# Fitting a nanobody to an integrase DNA-binding domain

The surface this nanobody covers is a patch of strands and loops, with a helix alongside, that mixes hydrophobic side chains, glycines and arginines. It belongs to an integrase DNA-binding domain-containing protein from Sphingomonadaceae. Every structure and binding outcome here comes from computation rather than measurement.

Target sequence: MLTDAAVRRIKPRDKAFKTQDMHGMYLLVQPGGGRYWRWDYRHDGKRGTVALGVYPNVSLKEARERRENARKLLEKGINPSSYGKLTRGVAAFRPEIRSPPSPTNG

Starting nanobody: QVQLVESGGGLVQPGGSLRLSCVASGFTISGDDMNWFRQAPGKEREFVAGVTFSGGRTYYADSVKGRFTVSRDDAKNTVYLQMNSLKPEDTGVYYCKRIDPFDLDELWGQGTQVTVSS

In silico complex, binder last:
Amino acid sequence: MLTDAAVRRIKPRDKAFKTQDMHGMYLLVQPGGGRYWRWDYRHDGKRGTVALGVYPNVSLKEARERRENARKLLEKGINPSSYGKLTRGVAAFRPEIRSPPSPTNG
Amino acid sequence: QVQLVESGGGLVQPGGSLRLSCVASGFTISGDDMNWFRQAPGKEREFVAGVTFSGGRTYYADSVKGRFTVSRDDAKNTVYLQMNSLKPEDTGVYYCKRIDPFDLDELWGQGTQVTVSS
Repeated sequence: MLTDAAVRRIKPRDKAFKTQDMHGMYLLVQPGGGRYWRWDYRHDGKRGTVALGVYPNVSLKEARERRENARKLLEKGINPSSYGKLTRGVAAFRPEIRSPPSPTNG
Repeated sequence: QVQLVESGGGLVQPGGSLRLSCVASGFTISGDDMNWFRQAPGKEREFVAGVTFSGGRTYYADSVKGRFTVSRDDAKNTVYLQMNSLKPEDTGVYYCKRIDPFDLDELWGQGTQVTVSS
């Protein structure tokens, strides 16, 4: 199980690696500095992966919330891969440079 | 179709400089992390430099720190690698790589040859 402090201190290595949280969620750390929240799941004997966002734009707390929301969609028979694209669409619409307070949805 | 095209490679003497360009077409790079890798003959492809989409942070392999500078110009849909103080060990094919944080697939360019030799 990750903590905010542990995530903040993770450094890229010469190769990509995963740092596990819980329930199949992990942070994928790229050598080029990208840090991506991913969720590996199993459903009806099949496996899949959902992109949950980019650290630090998406915090550990928000990544866990997004994983839970994707899990609920999966239980309703909705493809959780579509969930990742929906969350990206919102992030791409509101650029980081606006200097406003934190987003209302979290 | 989507693609990355590298250019600017060539033959250069040790101590020389080159500037590589990577032009994206079929998509915009503004939401993507962009990386440079290289592959020497008989070796595995290795990370060289990267620039993130958020905050424009840059990262470098230890072997190139202080000599190479990666940058991005999202308006021109282009990533650059400025290579100074080149060494024979920098010889290889240089690849541009796009990482879309929300797409599980990776996109590579076809590469540009850099040869550092007297």

Numbering is sequential along each chain, not an antibody scheme. Substitutions are always in the binder, and each variant is compared with the parent, the best design so far, which stays in place until surpassed.

## 1. Positions 59, 102 and 106

What do p.Tyr59Lys, p.Phe102Asp and p.Glu106Asp do together? The variant scores far below the parent and cannot be placed reliably. It gives up two aromatic rings: CDR2's Tyr59, against target Pro12, Gly32 and Gly33, and CDR3's Phe102, against target Gly53. Binder Glu106 has no regular partner.

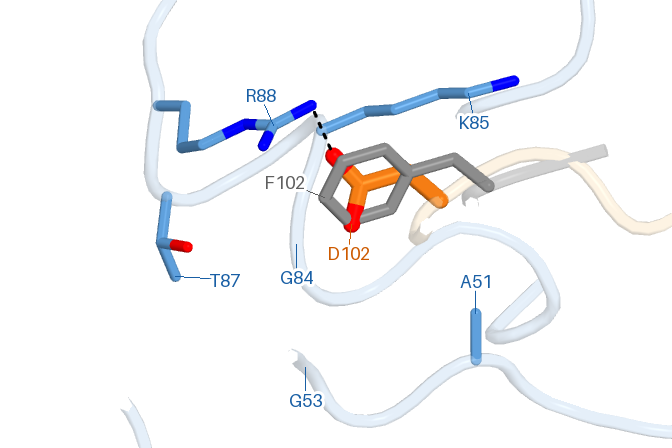
The p.Phe102Asp site, old side chain gray and new orange, with target residues including Gly53 and Arg88 in blue. These views use one predicted model apiece and draw its polar contacts as dashes; a bond that most other predictions lack is treated as absent in the text.

## 2. Positions 57 and 101

How does p.Arg57Val fare with p.Pro101Ile? Binding is predicted to be much weaker, with no dependable pose. Valine removes a positive charge near target Arg35, but CDR3 loses the proline resting on target Tyr36 and Val54, which may also stiffen the loop.

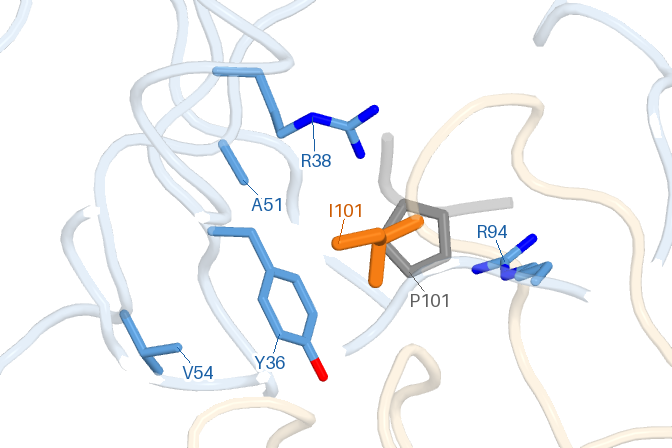
The p.Pro101Ile site beside target Tyr36 and Val54.

## 3. Positions 100 and 106

What about p.Asp100Glu and p.Glu106Ala in CDR3? They are computed to be strongly unfavorable, leaving the placement uncertain. In the parent, Asp100 only grazes target Arg88 and Glu106 makes no lasting contact, so contacts do not explain this result.

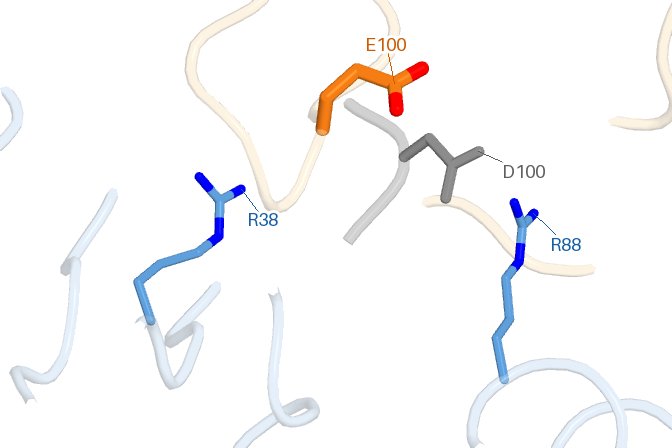
An overlay of p.Asp100Glu on the parent's pose, with target Arg38 and Arg88.

## 4. Positions 33 and 101

Do p.Asp33Ile and p.Pro101Tyr suit this surface? By the model, the variant is far less likely to bind, and no clear arrangement emerges. Isoleucine cannot make the hydrogen bond from CDR1's Asp33 to target Tyr36, and tyrosine may crowd proline's place beside that same ring.

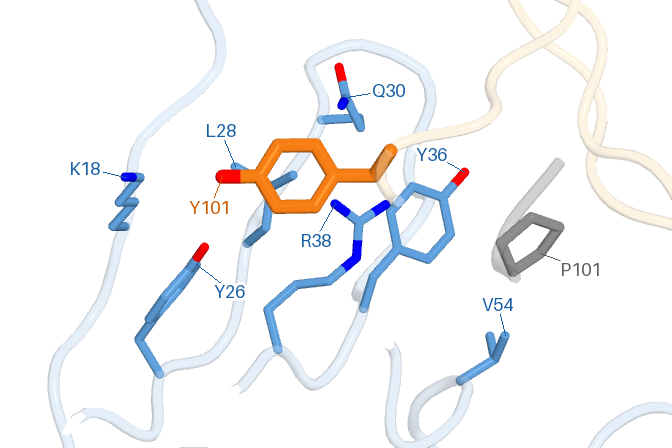
An overlay of p.Pro101Tyr on the parent's pose, near target Tyr36 and Val54.

## 5. Positions 35 and 104

What follows from p.Asn35Trp and p.Leu104Phe? The result is far inferior by the score. The parent's Asn35 brushes target Gly32, while its Leu104 meets target Arg38 and Thr49. Larger rings may not fit, though there is no trustworthy pose to check.

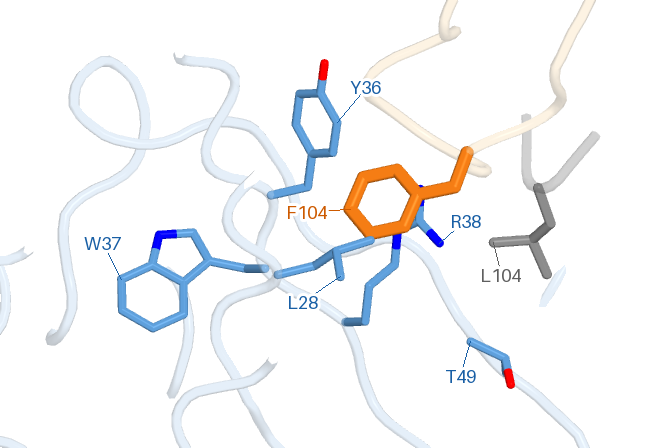
The parent's pose with p.Leu104Phe overlaid, near target Arg38 and Thr49.

## 6. Positions 54 and 59

How does CDR2 respond to p.Ser54Asn and p.Tyr59Ser? The variant is predicted to bind more tightly and becomes the parent. Binder Asn54 keeps serine's hydrogen bond to target Asn57, nestles against that residue and adds a bond to the target's Tyr55 backbone. Binder Ser59 gives up tyrosine's contacts with target Pro12 and Gly33, stays against Gly32 and hydrogen-bonds to the Pro31 backbone. The new backbone bonds plausibly help, but the pose shifts too, and neither substitution is tested alone.

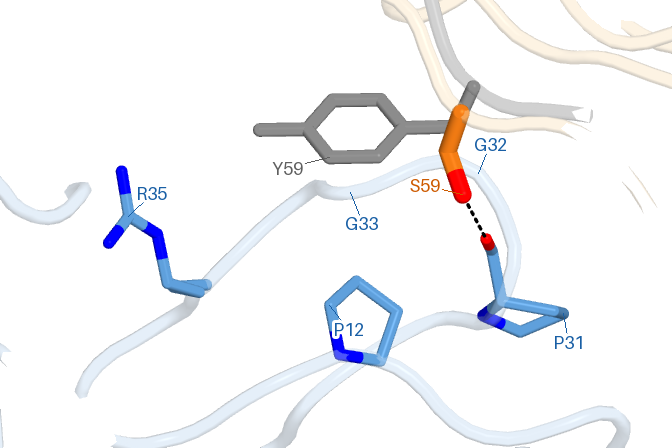
The p.Tyr59Ser site with target Pro12, Pro31 and Gly32.

## 7. Positions 100 and 102

What happens with p.Asp100Gly and p.Phe102Pro? This pair scores far below the new parent and has no convincing placement. Glycine removes the salt bridge Asp100 now makes with target Arg88. Proline replaces a ring lying against target Thr87 and Arg88, and may disturb Phe102's backbone hydrogen bond to target Arg38.

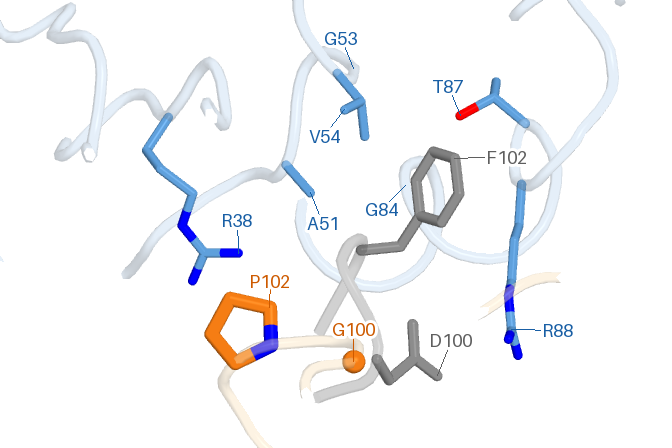
Both p.Phe102Pro and p.Asp100Gly overlaid on the parent's pose, near target Arg38 and Arg88.

## 8. Positions 32 and 102

Where do p.Asp32Ala and p.Phe102Asp lead? They are computed to be unfavorable. Binder Asp102 forms a salt bridge with target Arg88, but the bridges from positions 32 and 100 disappear, as does the backbone bond to target Arg38. The pose shifts and binder Leu104 reaches target Thr49, apparently without repaying those losses.

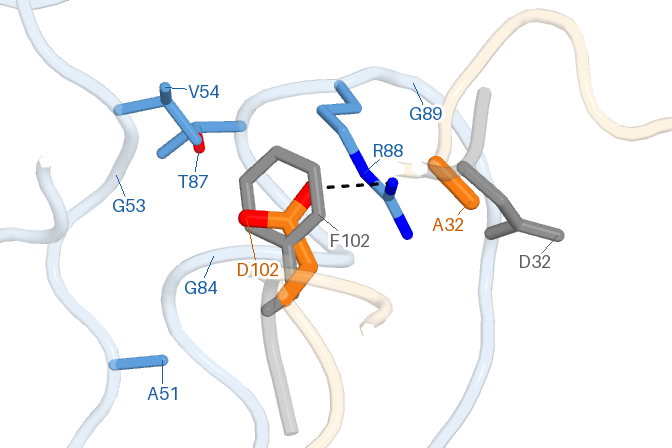
The p.Phe102Asp and p.Asp32Ala sites with target Thr87 and Arg88.

## 9. Positions 59 and 100

How do p.Ser59Ile and p.Asp100Trp perform? The variant is predicted to bind much more weakly, its orientation unresolved. Isoleucine lacks the hydroxyl for bonding to target Pro31, and tryptophan lacks the charge for pairing with target Arg88.

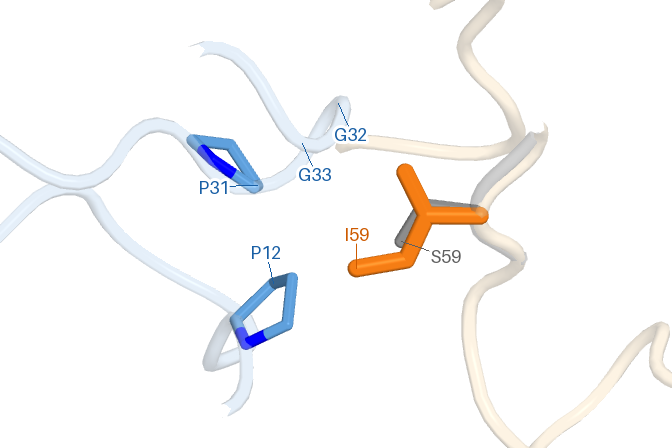
An overlay of p.Ser59Ile on the parent's pose, beside target Pro31 and Gly32.

## 10. Positions 50, 57 and 100

What of p.Gly50Ser, p.Arg57Lys and p.Asp100Trp? They make binding far less likely, by the model, which finds no secure pose. Serine adds bulk where glycine skims target Gly32, lysine keeps a positive charge near target Arg35, and tryptophan again forfeits the bridge to target Arg88.

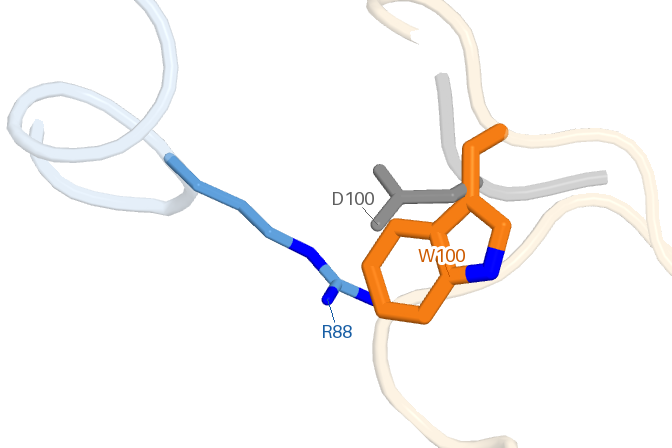
The parent's pose with p.Asp100Trp overlaid beside target Arg88.

## 11. Positions 53, 57 and 103

What comes of p.Phe53Tyr, p.Arg57Glu and p.Asp103Thr? The variant scores above the parent, and all three carry forward. Binder Glu57 turns a like-charge encounter with target Arg35 into a salt bridge. Tyr53 keeps phenylalanine's contact with target Val54, Thr103 drops faint contacts with target Arg38 and Lys85, and Phe102 gains target Ala51. The charge reversal is chemically appealing, but its contribution is not isolated.

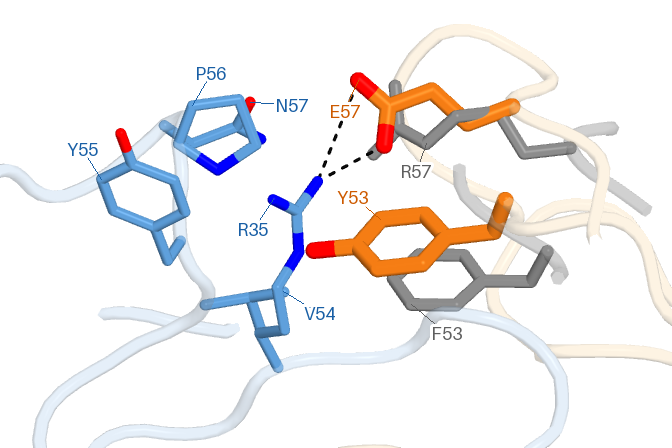
The p.Arg57Glu and p.Phe53Tyr sites with target Arg35 and Val54.

## 12. Positions 57 and 59

What if p.Glu57Ile and p.Ser59Asp move the negative charge along CDR2? The variant is far inferior by the score and lacks a reliable placement. Isoleucine cannot pair with target Arg35, and aspartate, unlike serine, is ill suited to donating a hydrogen bond to the target's Pro31 backbone.

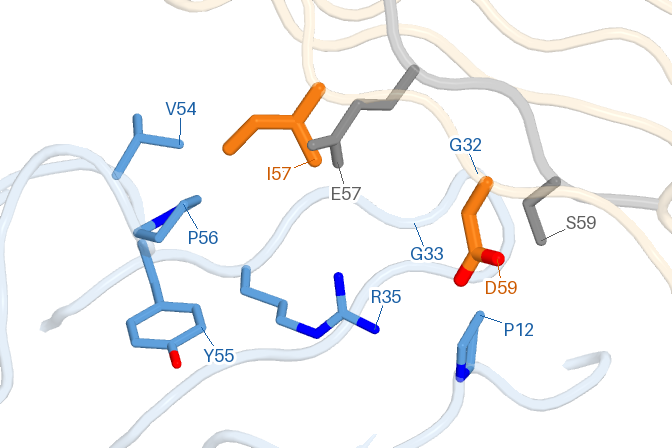
The p.Ser59Asp and p.Glu57Ile sites with target Gly32 and Arg35.

## 13. Positions 35 and 59

How does p.Asn35Ser combine with p.Ser59Arg? Predicted binding is much weaker. Binder Arg59 bonds to the backbones of target Pro12 and Pro31, lies against Pro12 and Arg13, and pairs with Asp14; framework Glu44 also pairs with target Lys15. But the pose shifts, binder Asn54 loses its hold on target Tyr55 and Asn57, and Ser35 no longer reaches target Gly32. Gains at one edge seem to cost the other.

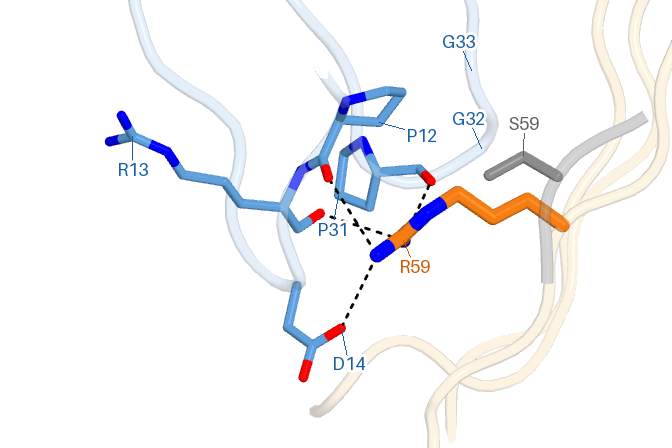
The p.Ser59Arg site with target Pro12, Arg13, Asp14 and Pro31.

## 14. Positions 100 and 103

What is the effect of p.Asp100Ala with p.Thr103Gln? It is computed to be highly unfavorable, with no settled pose. Binder Thr103 has no consistent partner, so suspicion falls on the lost bridge to target Arg88, although glutamine may contribute.

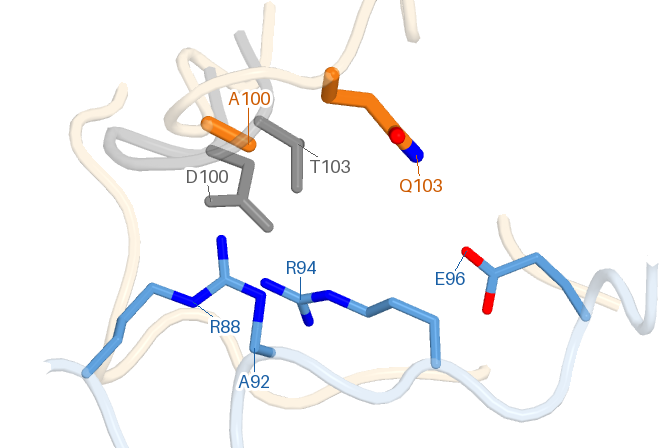
Both p.Asp100Ala and p.Thr103Gln overlaid on the parent's pose, near target Arg88 and Arg94.

## 15. Positions 32, 98 and 104

How do p.Asp32Glu, p.Arg98Lys and p.Leu104Tyr compare with the parent? The variant scores far below it, and its position is uncertain. Neither Asp32 nor Arg98 steadily touches the target in this parent, whereas Leu104 sits among target Leu28, Tyr36 and Arg38, where tyrosine may be too bulky.

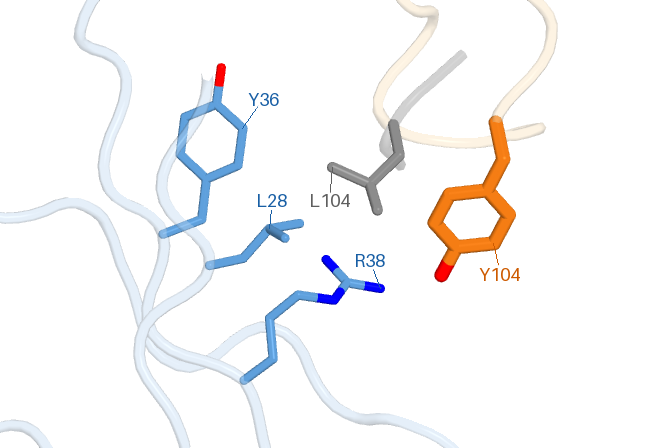
An overlay of p.Leu104Tyr on the parent's pose, among target Leu28, Tyr36 and Arg38.

## 16. Positions 32, 59 and 99

What do p.Asp32Asn, p.Ser59Asn and p.Ile99Leu bring? The variant scores about level with the parent, which stays. Binder Asn59 preserves the bond to target Pro31 and adds contact with Pro12, while Leu99 meets target Gln30 and Tyr36 as isoleucine does. Position 32 remains unengaged, and binder Asp33 loses its close fit against target Tyr36.

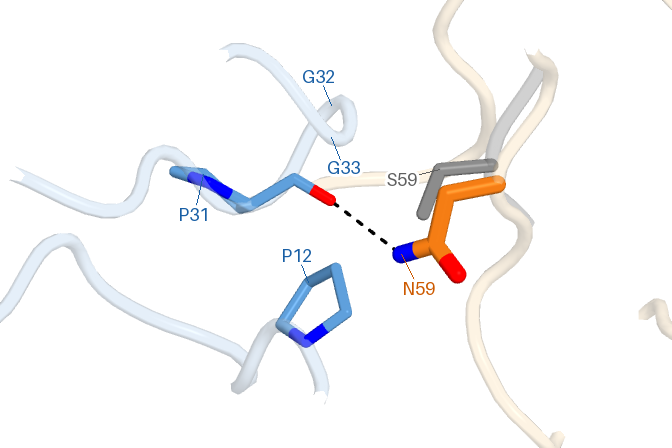
The p.Ser59Asn site with target Pro12, Pro31 and Gly32.

## What this target wants

The best design is variant 11, which scores far above the start and carries p.Phe53Tyr, p.Ser54Asn, p.Arg57Glu, p.Tyr59Ser and p.Asp103Thr. Its interface is predicted with moderate confidence.

Final sequence: QVQLVESGGGLVQPGGSLRLSCVASGFTISGDDMNWFRQAPGKEREFVAGVTYNGGETSYADSVKGRFTVSRDDAKNTVYLQMNSLKPEDTGVYYCKRIDPFTLDELWGQGTQVTVSS

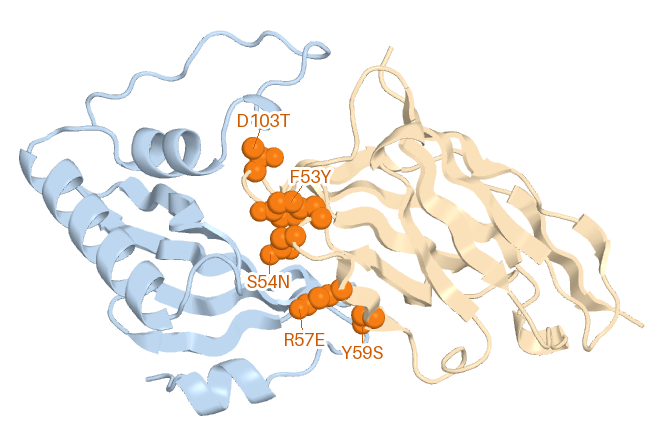
The final complex, target pale blue and binder pale orange, with substituted side chains as orange spheres.

In CDR2, the predictions favor an aromatic at 53 against target Val54, asparagine at 54 for target Tyr55 and Asn57, glutamate at 57 opposite target Arg35, and a small, neutral hydrogen-bond donor at 59 for target Pro31. Binder Phe47 and Thr52 cover the target's Pro31–Gly33 stretch, and Asp33 bonds to target Tyr36.

In CDR3, they favor aliphatic residues at 99 and 104 and proline at 101 around target Tyr36, aspartate at 100 for target Arg88, and phenylalanine at 102 against target Ala51, Val54 and Arg88.

They disfavor replacing binder residues 100 to 102, putting an aromatic at 104, or placing a charge or isoleucine at 59. Because every variant combines substitutions, each of these preferences remains an inference.